# Designing a minibinder for the Death on curing protein

The target is the Death on curing protein from Desulfosporosinus: MSRFQKKRFNNLLPREILDFHDKLIARHGGAKGHYTDSLGKAESIVAQFHYASSRYKAVEALAAYLMYLIIKGHIFPDGNKRTGLLSGMVFLNINGFHLHANEKELELFAINVADSDSQLKDMIISRMKKWIGARLKRA

The starting design is an 84-residue minibinder: KKKKLKVKEGVPFEDLTPEERRERRKEYIEIMANYLVYSRLDKPAYIKKKTKGMSKEEKKAFKKQYKKDRKEAKKAYKKLLKRQ

Structure prediction before any mutation:
């Protein structure tokens, strides 16, 4: 990377976020469900994420931002925490990294984000970045 | 048959063709989705939903199969983490 300009990160498409949700719900056995505007919400989140990717250079910061937007964004009636986690884990993986966290760590992380105060967004994302970075390994 | 076994292990993601990237991405998504479902944020609720209306023996069989499926999902995820 130091010999070249930093390459753009590989990104997710809005439809991929919906597909992740559907894949998780099918396995979980919950009722399938999108809101009428679930696709529009996913498109808005991807647009925000794409804009942010020009400002952040750390992959864990981008993953934190993506997970935050999905978990807090109420894209779906159910499965927002898991969809946020899967989306972030896939984003890390397609960019050459793995998130090393057990199910208890993932559970507490996602619950803490979902329950967080929306007024503290930047502080929560900063904490998420540190949490991810401590558990990040090259794939 | 999964690509990881033979052909593309060790090749950086940016060096793959577009088709190879799509295939590897599909594989990773399946492994990670299974990991999240079985290593689960709300495992008691999942078991409750899946076993609603089952007899005691059917619930026992489901839980046994769930434990096996969870072990396999975790094994696949750990193997994925060891690639590269």
């Amino acid at each position: 990377m130091s010999r070249f300009q930093k390459k753009r990160f590989n990104n997710l498409l809005p439809r991929e976020i919906l597909d992740f949700h559907d894949k998780l719900i099918a396995r979980h056995g919950g009722a399938k469900g999108h809101y009428t505007d679930s696709l529009g919400k996913a498109e808005s989140i991807v647009a925000q994420f794409h804009y942010a990717s020009s400002r952040y250079k750390a992959v864990e910061a981008l993953a934190a931002y993506l997970m935050y937007l999905i978990i807090k964004g109420h894209i779906f009636p159910d499965g927002n925490k898991r969809t946020g986690l899967l989306s972030g884990m896939v984003f890390l993986n397609i960019n050459g990294f793995h998130l090393h966290a057990n199910e208890k760590e993932l559970e507490l992380f996602a619950i803490n984000v979902a329950d967080s105060d929306s007024q503290l967004k930047d502080m929560i994302i900063s904490r998420m970045k540190k949490w991810i970075g401590a558990r990040l390994k090259r794939a | 048959k999964k690509k990881k076994l033979k052909v593309k292990e060790g090749v950086p993601f940016e060096d793959l063709t577009p088709e190879e990237r799509r295939e590897r991405r599909k594989e990773y998504i399946e492994i990670m989705a299974n990991y999240l479902v079985y290593s689960r944020l709300d495992k008691p609720a999942y078991i409750k939903k899946k076993t609603k209306g089952m007899s005691k023996e059917e619930k026992k069989a489901f839980k046994k199969q769930y434990k096996k499926d969870r072990k396999e999902a975790k094994k696949a995820y750990k193997k994925l983490l060891k690639r590269q």

Every structure and outcome here is a computational prediction, with no experiment behind it.

## 1. Arg83Val

The binder's Arg83 sits in a loop near the end of the chain and has no steady contact with the target. Does Arg83Val weaken the binder's hold?

No, the predicted hold is about the same. Valine finds no partner either, so this position probably matters little, and a new contact between the binder's Tyr28 and the target's His98 brings no clear benefit. The starting design stays.

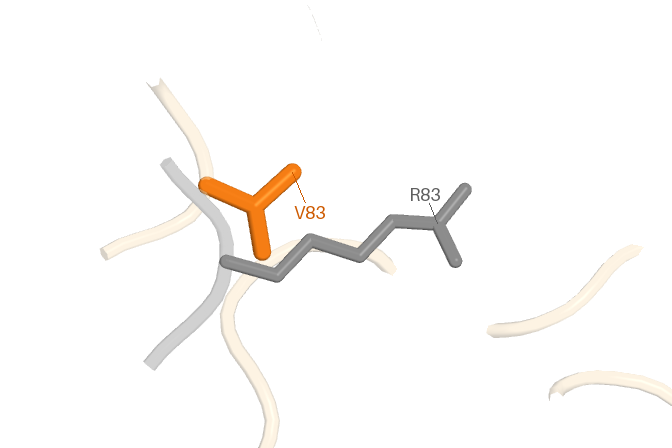
Arg83Val, with no target residue near enough to draw; close-ups show the old side chain in gray, the new one in orange and target residues in blue. These views use one predicted model apiece and draw its polar contacts as dashes; the text follows the consensus of the predictions, so the two can differ.

## 2. Leu81Phe

Leu81, in the binder's third helix, rests against the target's His98 and His100. Does the Leu81Phe variant bind more tightly than the best design so far?

No, it is predicted to bind about as tightly. Phenylalanine keeps the contact with His100 but loses His98, so the larger ring seems to offer nothing extra. Leucine stays.

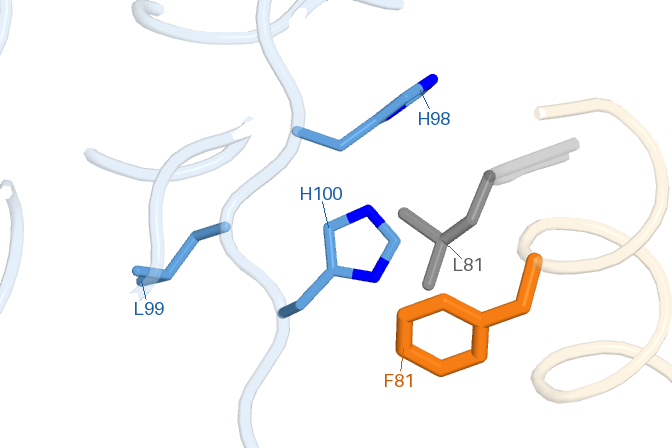
Leu81Phe beside the target's His98, Leu99 and His100.

## 3. Tyr28Leu

Tyr28, in the binder's first helix, lies against the target's Asn93. Should we expect Tyr28Leu to boost binding?

Yes, a boost is predicted, and the swap is carried forward. Leucine still touches Asn93, while the contacts around it shift. The binder's Glu14 gains a salt bridge to the target's Lys6, and its Arg25 and Leu81 gain hydrogen bonds to the target's Asn11 and His98, respectively. Some contacts go, including those with the target's Arg82. The smaller side chain may let the binder settle more comfortably.

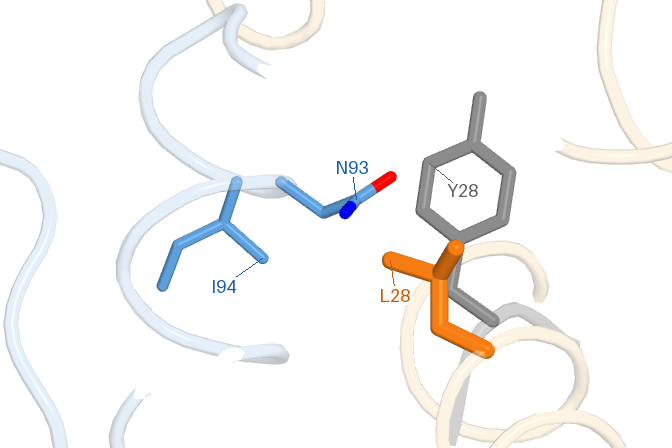
Tyr28Leu beside the target's Asn93 and Ile94.

## 4. Phe13Ser

From a loop ahead of the first helix, the binder's Phe13 touches the target's Asn10 and Ile94. Does Phe13Ser loosen the hold?

No, the modelled hold is essentially unaffected. Serine makes no steady contact, and the binder's Glu14 and Arg25 lose their links to the target's Lys6 and Asn11. The binder's Ile29 does regain the target's Val90, which may compensate, or this loop may simply contribute little. Phenylalanine is retained.

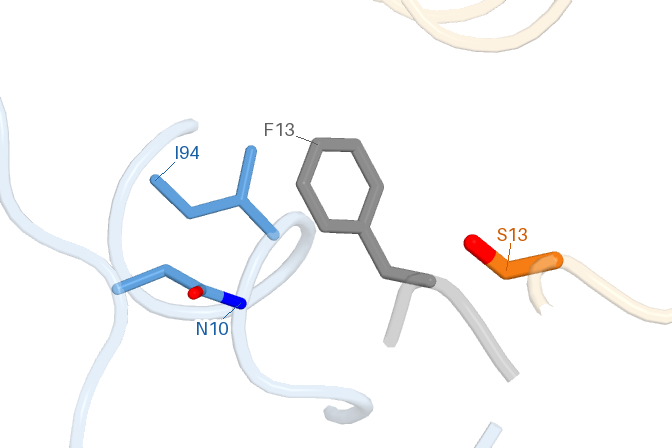
Phe13Ser with the target's Asn10 and Ile94.

## 5. Leu36Phe

Leu36, in the binder's first helix, nestles against a hydrophobic patch formed by the target's Leu85, Leu86 and Met89. Does Leu36Phe bind more tightly than the best design so far?

No, it is predicted to bind far less tightly, so leucine stays. Phenylalanine touches the same residues and also reaches the target's Leu24, which makes the contacts alone look encouraging. The likely trouble is shape: a broad, rigid ring may crowd a space that a branched leucine fills well.

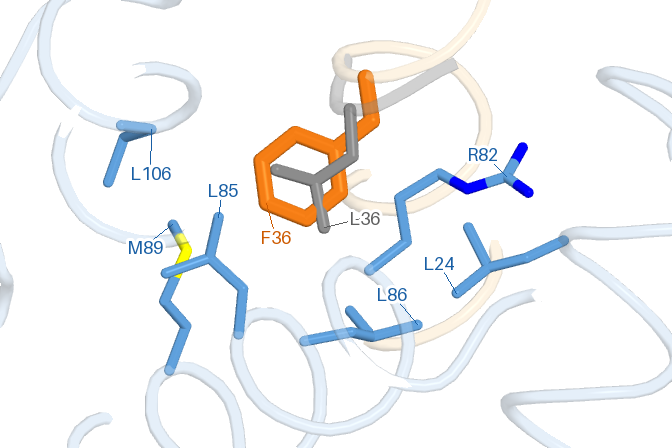
Leu36Phe among the target's Leu24, Arg82, Leu85, Leu86, Met89 and Leu106.

## 6. Leu41Pro

Leu41 lies in the loop after the binder's first helix. It touches the target's Lys104, Glu107 and Leu108, and its backbone forms a hydrogen bond with Glu107. Is Leu41Pro likely to boost binding?

Yes, the prediction improves, and this becomes the best design so far. Proline retains only a contact with Glu107, without the hydrogen bond. Elsewhere, the binder's Arg24 gains a hydrogen bond to the target's Asn93, while its Arg25 leaves the target's Ile94. These contacts hardly explain the gain. Proline restricts the backbone, so it may steady the loop in a useful shape.

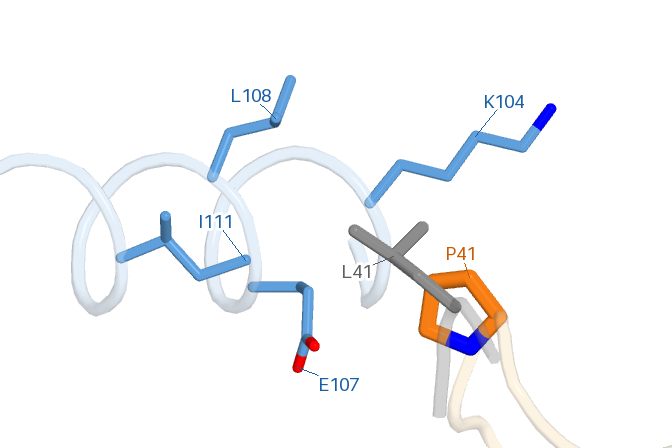
Leu41Pro near the target's Lys104, Glu107, Leu108 and Ile111.

## 7. Tyr46Phe

Tyr46, in the binder's second helix, leans on the target's His28. Does Tyr46Phe reduce the binder's grip?

No, the computed grip is much the same. Phenylalanine meets His28 too, which suggests that the ring makes this contact and the hydroxyl is dispensable. With nothing gained, tyrosine remains.

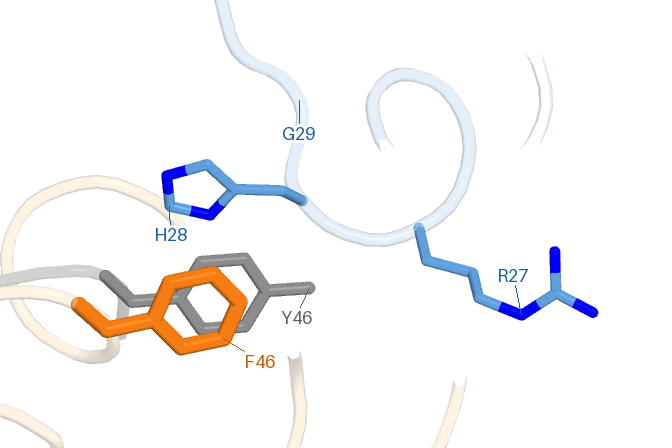
Tyr46Phe beside the target's Arg27, His28 and Gly29.

## 8. Asn34Glu

Asn34, in the binder's first helix, forms a hydrogen bond with the target's Arg27. Does the Asn34Glu variant bind more tightly than the best design so far?

No, it binds less tightly in the prediction and is dropped. Glutamate does form a salt bridge with Arg27, but the binder's Arg24 loses its hydrogen bond to the target's Asn93. Opposite charges do not guarantee a gain, and the shorter, neutral asparagine may be better placed to meet this arginine.

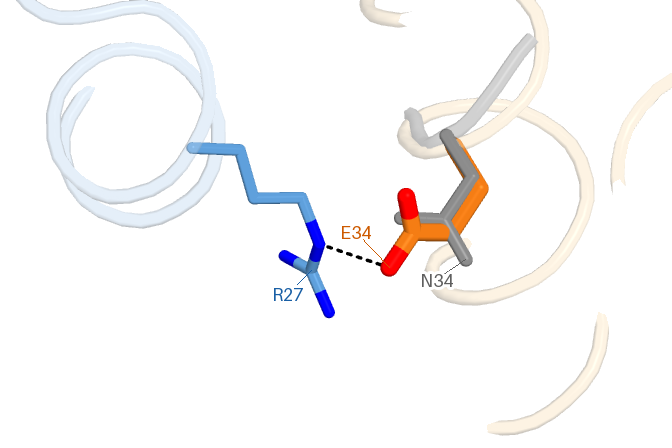
Asn34Glu with the target's Arg27.

## 9. Gln84Met

The binder's last residue, Gln84, only grazes the target's Ala139. Should we expect a boost from Gln84Met?

No, expect a decline in predicted binding. Methionine makes fuller contact with Ala139 and also reaches the target's His98, so the contacts do not account for the result. A polar residue may simply suit the end of the chain better. Glutamine is kept.

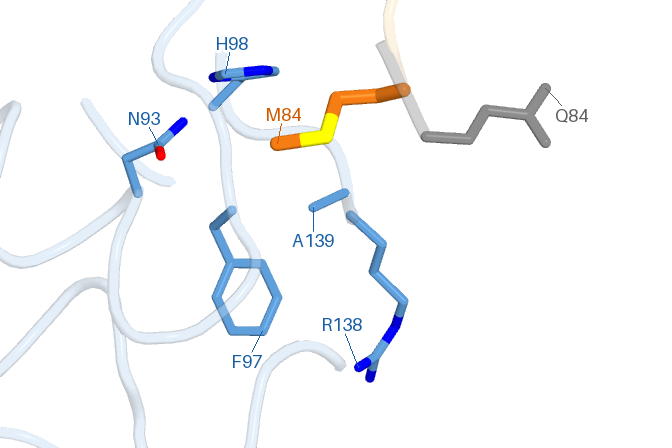
Gln84Met near the target's Asn93, Phe97, His98, Arg138 and Ala139.

## 10. Arg40Glu

Arg40, in the loop after the binder's first helix, sits close to another positive charge, the target's Arg82. Does Arg40Glu weaken the hold?

No, the predicted hold stays about level. Glutamate replaces the pairing of like charges with a salt bridge to Arg82 and adds a hydrogen bond to the target's His28. That looks favorable, but the cost of drawing a charged group away from water may cancel the benefit. The swap is not adopted.

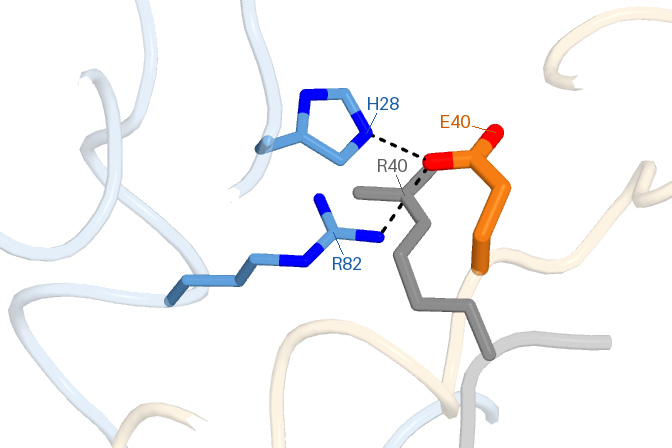
Arg40Glu with the target's His28 and Arg82.

## 11. Ser39Gly

At the end of the binder's first helix, Ser39 sits against the target's Glu103. Does Ser39Gly bind more tightly than the best design so far?

Yes, it is predicted to bind more tightly, and it joins Tyr28Leu and Leu41Pro. Glycine only brushes Glu103, while the binder's Tyr35 gains a contact with the target's Asn102. Removing the side chain may make room for that closer approach. Glycine also allows backbone angles that often suit the turn out of a helix.

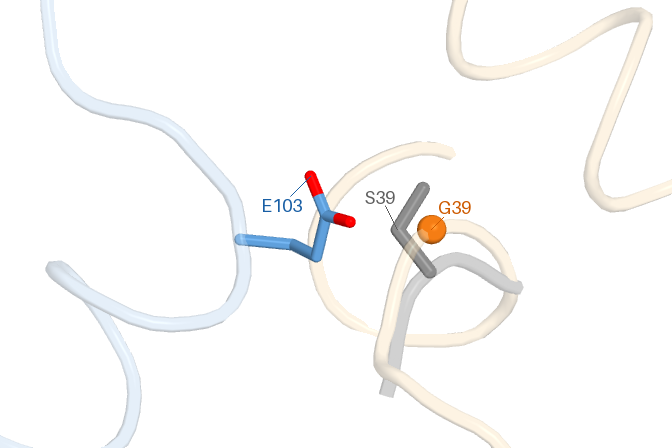
Ser39Gly beside the target's Glu103.

## 12. Leu28Trp

Back in the binder's first helix, Leu28 touches the target's Asn93. Is Leu28Trp likely to boost binding?

No, a large decline is predicted, and leucine stays. Tryptophan still meets Asn93, but the binder's Phe13 and Glu14 lose their contacts with the target's Asn10 and Lys6. The first helix picks up others with the target's Lys23 and Ile94, hinting at a shifted fit. Since leucine also outperforms tyrosine here, the site probably has little room for a bulky ring.

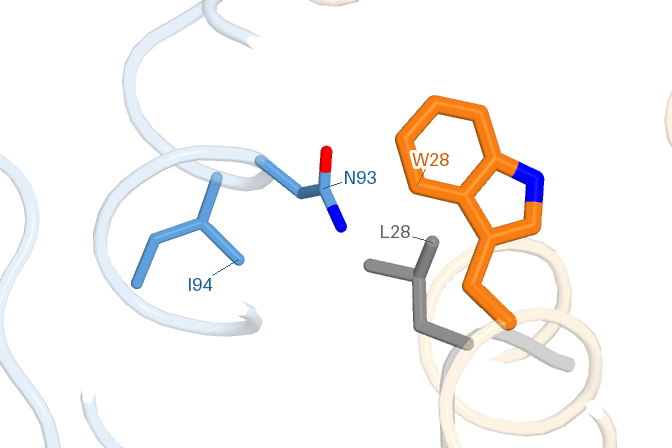
Leu28Trp beside the target's Asn93 and Ile94.

## 13. Leu5Val

Leu5, in the binder's opening loop, has no lasting contact with the target. Does Leu5Val loosen the hold?

No, the modelled hold hardly moves. Valine also stays clear of the target, and the only addition is a contact between the binder's Pro41 and the target's Glu107. A mild change away from the interface plausibly has little to act on. The swap is left out.

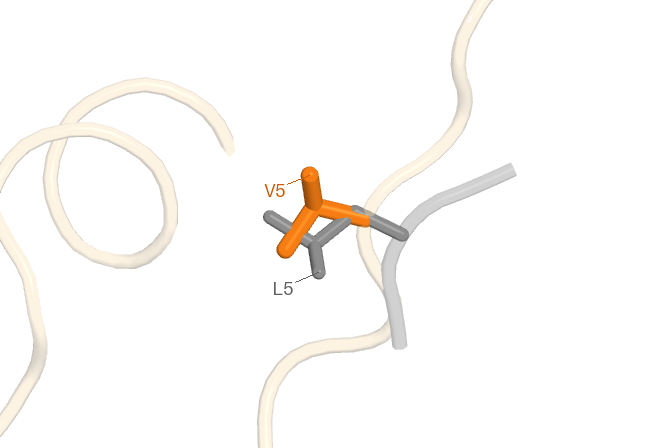
Leu5Val, with no target residue close enough to be drawn.

## 14. Lys74Gln

Lys74, in the binder's third helix, forms a salt bridge with the target's Glu103. Does the Lys74Gln variant bind more tightly than the best design so far?

No, its predicted binding is about equal. Neutral glutamine gives up the salt bridge and only skims Glu103. The binder's Arg70 also pairs with that glutamate, which may make the lysine's charge expendable. Lysine remains in place.

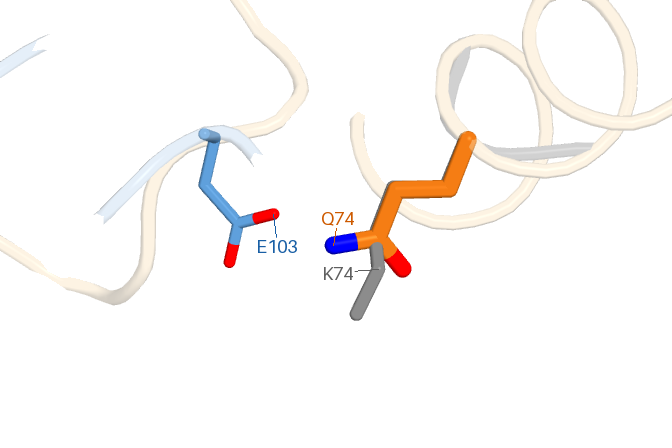
Lys74Gln with the target's Glu103.

## 15. Asn34Met

The binder's Asn34 still has its first-helix hydrogen bond to the target's Arg27. Should we expect Asn34Met to boost binding?

No, the prediction is a decline, so asparagine is kept. Methionine lies against Arg27 but cannot reproduce the hydrogen bond. The binder's Ala33 and Tyr38 lose touch with that arginine, and its Arg24 lets go of the target's Asn93, though its Ile29 gains the target's Lys23. Both replacements tried here are longer than asparagine, suggesting that a compact polar side chain fits best.

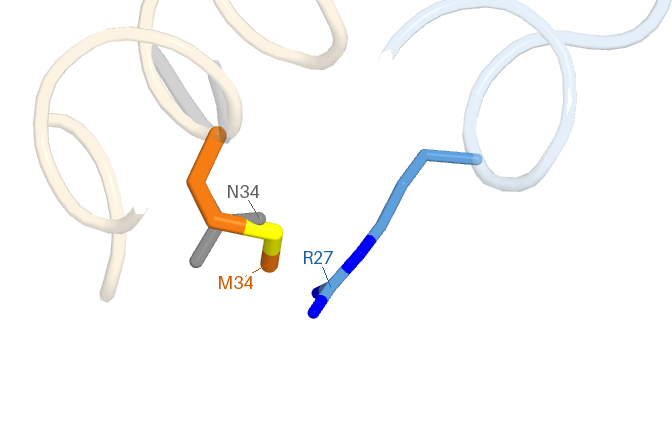
Asn34Met with the target's Arg27.

## 16. Met32Asn

Met32, in the binder's first helix, stretches across the target's Leu86, Met89, Val90 and Asn93. Does Met32Asn reduce the binder's hold?

No, the predicted hold is about the same. Asparagine keeps the contact with Met89 and forms a hydrogen bond to Asn93, while giving up Leu86 and Val90. The binder's Ile29 now reaches Val90, and other contacts along the helix come and go. The new hydrogen bond and this reshuffling may offset the lost hydrophobic contact. Methionine stays.

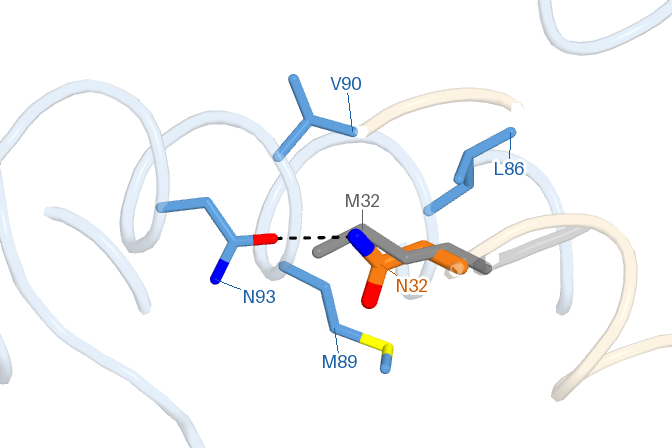
Met32Asn among the target's Leu86, Met89, Val90 and Asn93.

## What this target wants from a binder

The best design overall carries Tyr28Leu, Ser39Gly and Leu41Pro. It is predicted to bind far better than the starting design, and its interface is modelled with confidence.

Its sequence is: KKKKLKVKEGVPFEDLTPEERRERRKELIEIMANYLVYGRPDKPAYIKKKTKGMSKEEKKAFKKQYKKDRKEAKKAYKKLLKRQ

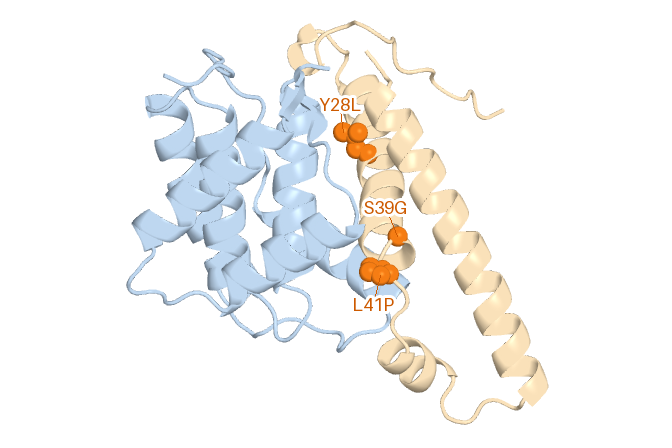
The final complex, with the target in pale blue, the binder in pale orange and the side chains that differ from the start as orange spheres.

The predictions favor a binder whose first helix fits closely along the target's helices. Leucine suits binder position 36, against the target's Leu24, Leu85, Leu86 and Met89, and also position 28, beside the target's Asn93. Binder position 34 does best with asparagine, hydrogen-bonded to the target's Arg27. Where the helix ends, glycine at 39 and proline at 41 are preferred, probably for the room and backbone shape they provide.

Around that center, the binder's Tyr35 lies against the target's Asn102, Glu103 and Leu106, and its Tyr77 meets the target's Met89 and the backbone of Leu99. The binder's Lys43 and Arg70 pair with the target's Glu107 and Glu103, respectively. These contacts appear in the model, but no swap tests them. There is more demonstrated freedom at binder positions 13, 32, 40, 46, 74 and 81, where the swaps tried leave predicted binding about level.

Above all, the predictions argue against bulky aromatic rings at binder positions 28 and 36. They also disfavor glutamate or methionine at 34 and methionine at 84. On this surface they reward side chains that fit, and an extra contact or salt bridge is no assurance of a gain.